Mutating a minibinder against a CheW-like domain

The surface covered by this binder is a largely hydrophobic patch on a CheW-like domain-containing protein from Eubacteriales, made up of a loop rich in leucine and proline and the strands beside it. Nobody measured binding here, and both the structures and the outcomes are computed predictions.

Target sequence: MDQDNQFNAVPEEGVPAPALDAQTVKYLLFCSDNLLFGVSADYVVEIITNHAITKLPLVPNYIRGIINLRGQIIPIVDIRLLLGQPSQSDNCIIILNIEDTLVGILVDTVQKMIDVDTALILPSPSQDTRNLVSGMCSLSEEQTMLVFDCPQILNQP

Starting minibinder, 91 residues: VKLVLVVIIPLLNSAFAQPITEENYDGSFGVDASFETEDYLTHVSQAPNGEIVVLSFELDPGLSRRENLRESRREARRFNRRYARELLRRQ

Predicted complex (target, then binder):
Amino acid sequence: MDQDNQFNAVPEEGVPAPALDAQTVKYLLFCSDNLLFGVSADYVVEIITNHAITKLPLVPNYIRGIINLRGQIIPIVDIRLLLGQPSQSDNCIIILNIEDTLVGILVDTVQKMIDVDTALILPSPSQDTRNLVSGMCSLSEEQTMLVFDCPQILNQP
Amino acid sequence: VKLVLVVIIPLLNSAFAQPITEENYDGSFGVDASFETEDYLTHVSQAPNGEIVVLSFELDPGLSRRENLRESRREARRFNRRYARELLRRQ
């Protein structure tokens, strides 16, 4: 760990190793109504399919119900309804940990994990009524990821 | 707040349920999830025997949202305590 190597074509003392850009974050891609969303993998606990959901009376319509996952009661939010989209199957649930609160979201499909440079995330040009999209990121000429704002799930009326 | 609905949902697979006993019950069990609509607060709890207790309360328009939440959670915990003692007595 010595800086005296600079005459070997490398500058000396405090040669800063290029830090890996701390702005690169893993996102889980999922689809809802032909839109592509990304959620930071830091929120993601697991993805479950074909789990029965217990319906609840006298709750908001976007609360699909609850599940018991390994002894924990987890509320299941149908984000398709929050986003103003049609509800389709109840087959695909992403379990999220948001500020030590577990919540499941119903989505149409899950795709893959990707690494995203957060400096490339642009502000969303409009606020939806639920504030569930915090930005957008072009992944290719053909795909744009909408950045899902997980904390806003806990702020729904 | 006024309790207007009580639903007890049995656990479908009783092999995972435990009988409630003095050792696994400390006098109450807590509220696991809460949901609010315009007119109701619904609190969901899991009893130690695995049953799901769903309690819906009508909001009091004379109270703030925070006050309604606090009072209905308190009443739900009171209900849960009484229900747990009833389960213990039935054994």

At the start, the binder laid side chains from four strands across target T54, the loop stretch from L56 to P60, and I63, I73 and P75. Binder F35 reached target L56, V59, I63 and P75, while binder T42 made a hydrogen bond to the backbone of target L58. Each mutant was built on the running best and compared with it.

The first mutant carried E36D, in the binder's second strand, where the glutamate only grazed target P60 and P157. With E36D in place, the target was predicted to be engaged worse than by the starting design. The aspartate grazed the same prolines, so the contacts did not explain the loss. Aspartate's poorer fit to strand geometry may have contributed.

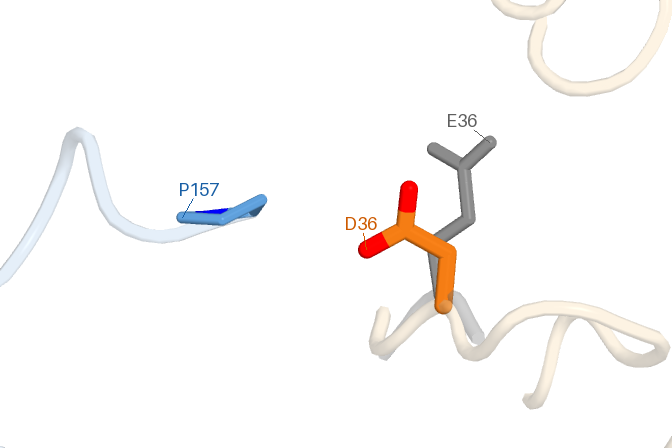
Binder mutation E36D near target P157, with the old side chain in gray, the new one in orange and the target in blue. Each close-up shows one of several predicted models, with close polar atoms joined by dashes; some don't hold up in repeat predictions, and the text doesn't count them.

V7A trimmed a valine in the first strand that lightly brushed target P57. The mutation spared predicted affinity, and the starting design remained the running best. The alanine had no stable contact with the target, which suggested that the valine had been contributing little.

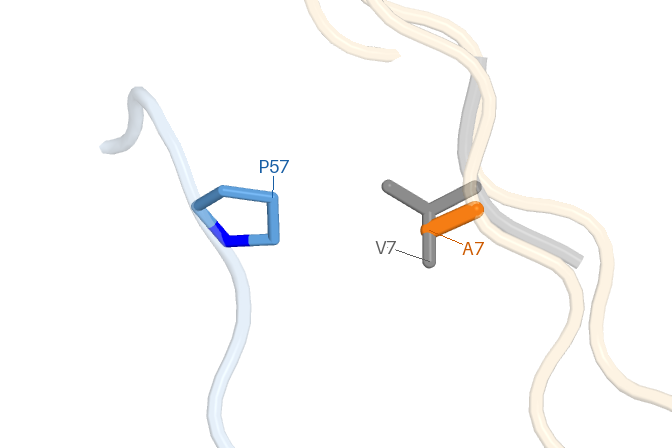
Binder mutation V7A beside target P57.

S56R replaced a small serine in the fourth strand that rested against target L58. The prediction was that it might render the binder less potent than the running best. The arginine still met L58, but the binder shifted. New contacts formed with target P57, I66 and N68, while binder L5, T37 and Y40 lost their hold on target P57, V59 and L58, respectively. The long side chain probably could not fit without disturbing its neighbors' grip on the loop.

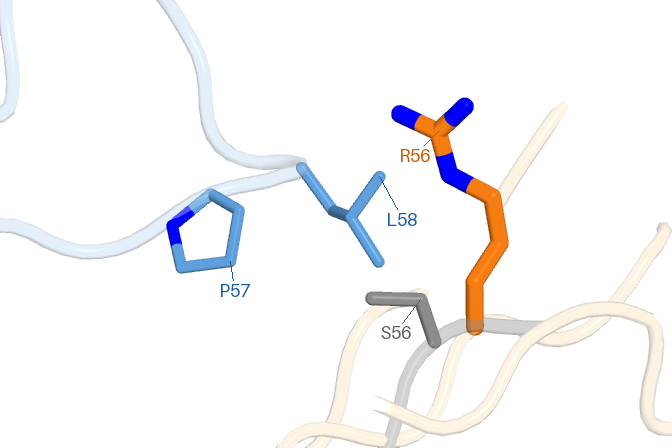
Binder mutation S56R with target P57 and L58.

S56V put a branched, nonpolar residue in place of the same serine next to target L58. With valine there, modelled engagement was worse than for the running best. No reliable bound arrangement emerged, so there were no new contacts to interpret. Taken with the arginine result, this hinted that the site preferred something as small as serine.

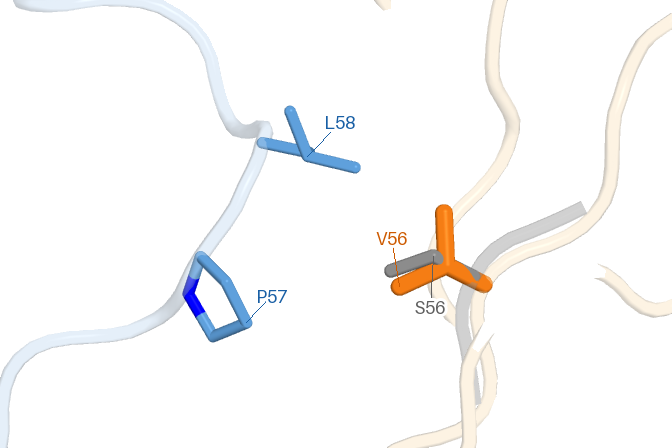
Binder mutation S56V with target P57 and L58.

L5H changed a first-strand leucine that lay against target P57 and L58. The mutation compromised predicted affinity. Histidine kept both contacts, but its polar ring was presumably a poorer partner for these nonpolar side chains.

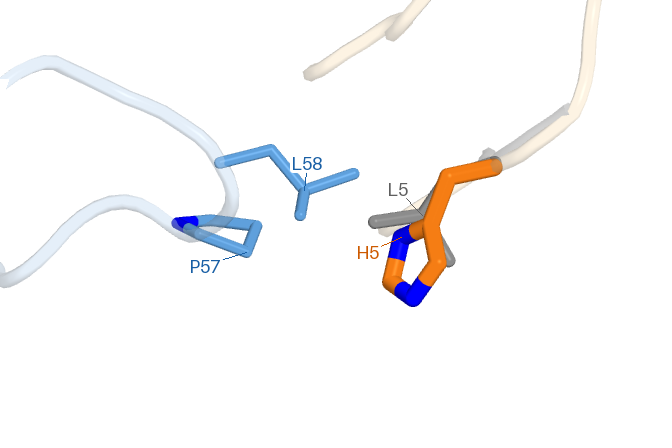
Binder mutation L5H next to target P57 and L58.

V7L lengthened the valine that only brushed target P57. By the prediction, it might make the binder more potent, and this mutant became the running best. The leucine settled against P57, although binder V54 lost its contact with that proline. The extra reach likely let position 7 cover more of the ring than valine or alanine could.

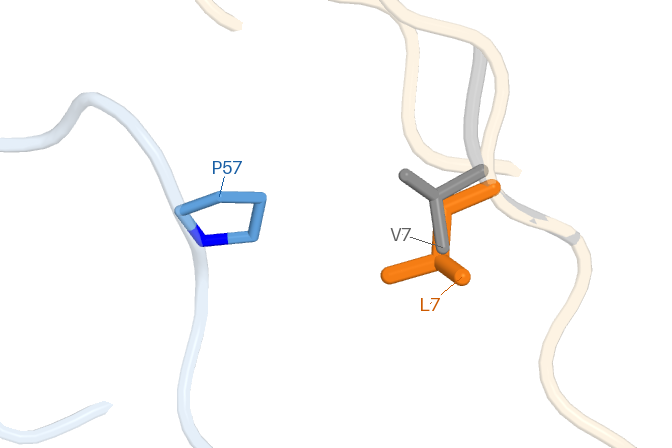
Binder mutation V7L beside target P57.

T37M, made with L7 now in place, altered a loop threonine touching target V59 and P60. With the methionine, the target was expected to be engaged worse than by the running best. The new side chain kept both partners and added target L58, so the contacts alone did not account for the result. A long, flexible residue may have supported the binder loop less well than threonine.

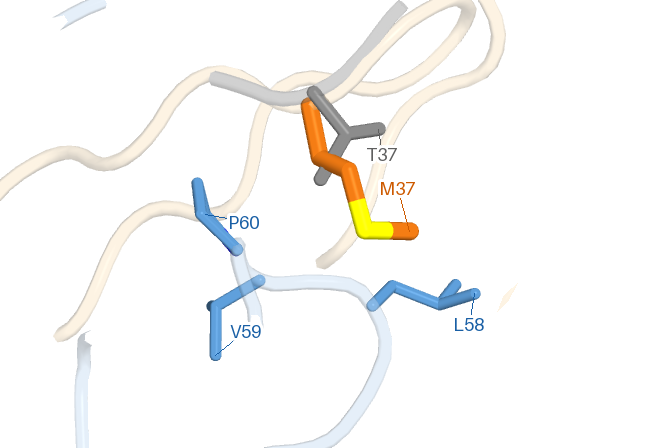
Binder mutation T37M with target L58, V59 and P60.

Q46V swapped out a third-strand glutamine that leaned on target I73. The mutation reduced computed affinity. Valine still touched I73, and binder I52 gained a contact with target I66. One possible cost was the loss of glutamine's reach and of its amide, which could offer hydrogen bonds to nearby polar groups.

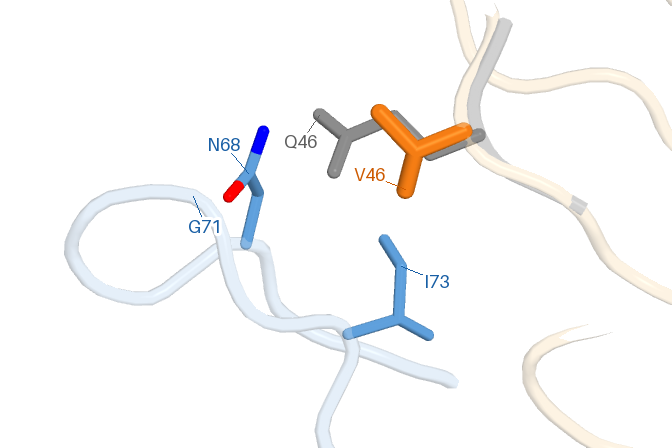
Binder mutation Q46V with target N68, G71 and I73.

A17P placed a proline in a binder loop where the alanine had no lasting target contact. It was predicted to leave the binder about as potent as the running best, and it was not kept. The proline also stayed clear of the target, and the loop apparently tolerated the stiffer backbone.

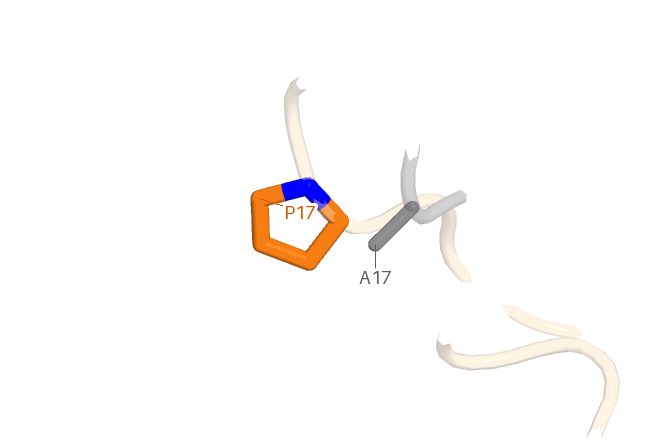
Binder mutation A17P, with the old binder laid onto the new pose and no target residue near enough to draw.

A33L enlarged a second-strand alanine that made no consistent contact with the target. With A33L in place, the target was predicted to be engaged far better, and this mutant became the running best. The leucine reached target I73 and P75. Elsewhere, binder F16 met target R70, and binder V54 regained target P57. Leucine probably filled a space over the hydrophobic target strand that alanine had left open, extending the patch already covered by binder F35.

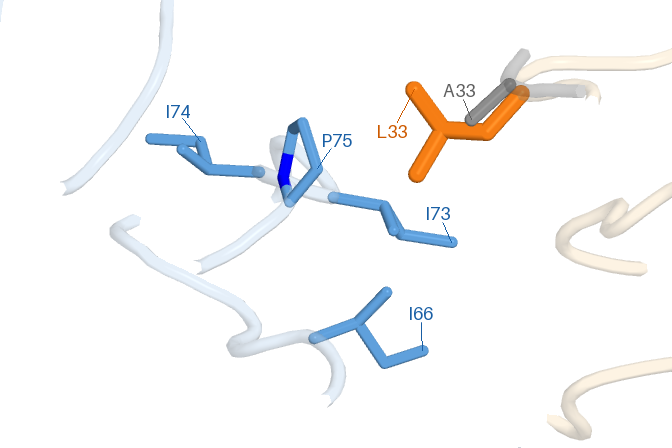
Binder mutation A33L with target I66, I73, I74 and P75.

L11P, added to the design carrying L7 and L33, replaced a loop leucine with no stable target contact. The mutation boosted predicted affinity and was carried forward. Proline made no stable contact either, but binder L12 now lay against target I66, binder N13 met target N68, and binder Q46 formed a hydrogen bond to N68. The benefit was likely indirect, with proline holding the loop in a shape that presented its neighbors to the target.

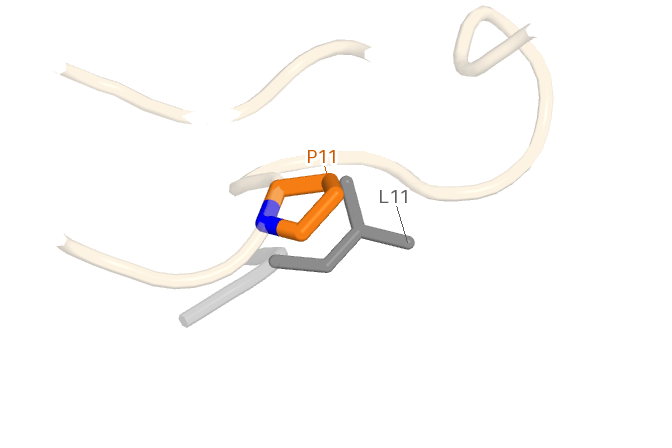
Binder mutation L11P, with no target residue near enough to draw.

S14G removed the side chain of a serine in that loop, another residue without a persistent target contact. The mutant was modelled as roughly equal in potency to the running best, which stayed unchanged. Glycine skimmed target N68 and G71, and binder L12 picked up target I67. These additions may have been too minor to matter, or offset by greater loop flexibility.

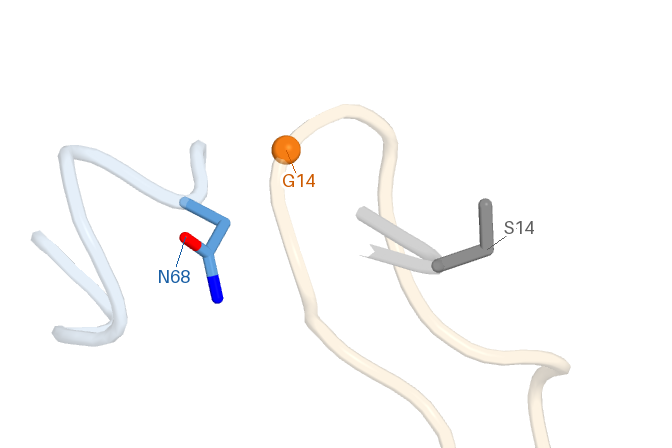
Binder mutation S14G near target N68, with the old binder laid onto the new pose.

L7E put a charged residue in place of the leucine lying on target P57. With L7E, predicted engagement was about as good as for the running best, and the leucine was retained. Glutamate only grazed P57, while binder L12 again gained target I67. Given the earlier benefit of leucine, one reading was that the interface depended less on position 7 once L33 and P11 were present.

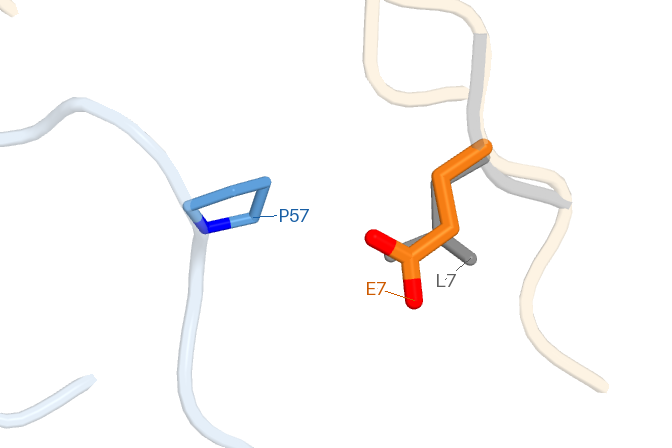
Binder mutation L7E beside target P57.

V54A shortened a fourth-strand valine that also sat against target P57. The mutation weakened predicted affinity. Alanine no longer kept contact with the target, and a new contact between binder D32 and target I73 did not make up the difference. The smaller residue probably left a gap beside the proline.

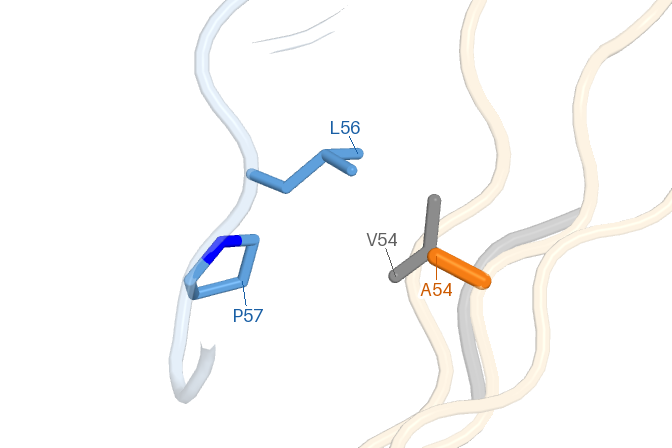
Binder mutation V54A with target L56 and P57.

L5R introduced arginine where leucine covered target P57 and L58. The prediction suggested that it might render the binder less potent than the running best. Arginine touched both residues, and binder D32 again met target I73. As with histidine, the likely problem was a polar group placed against a nonpolar surface.

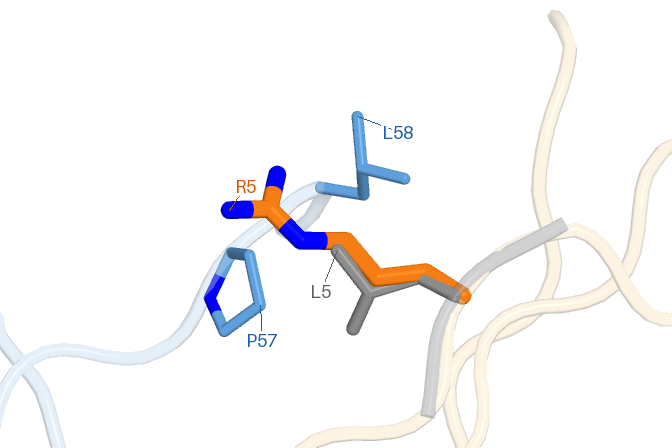
Binder mutation L5R next to target P57 and L58.

The best design overall combined V7L, L11P and A33L. It was predicted to bind far better than the starting design, and its interface was modelled with confidence.

Final sequence: VKLVLVLIIPPLNSAFAQPITEENYDGSFGVDLSFETEDYLTHVSQAPNGEIVVLSFELDPGLSRRENLRESRREARRFNRRYARELLRRQ

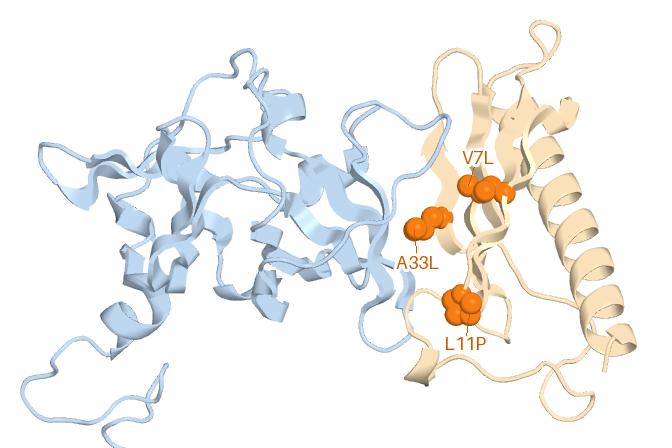
The whole final complex, with the target in pale blue, the binder in pale orange and the side chains that differ from the start as orange spheres.

For this target, the predictions favored nonpolar side chains of the right length over its L56 to P60 loop and its I73 and P75 strand. On the binder, that meant leucine at 33, which gave the largest gain, along with leucine at 5 and valine at 54. Leucine at 7 helped early, though glutamate was tolerated there later. Binder F35, Y40, T42 and V44 also covered the target loop, but were never varied.

Around that core, the predictions favored proline at binder position 11, with L12 and N13 reaching target N68, and glutamine at 46, which ended up hydrogen bonded to target N68 and the backbone of G71. They also favored keeping binder E36, T37 and the small S56. They disfavored polar or charged replacements at 5, larger residues at 56, methionine at 37 and shorter side chains at 36, 46 or 54, even where the replacement kept its contacts.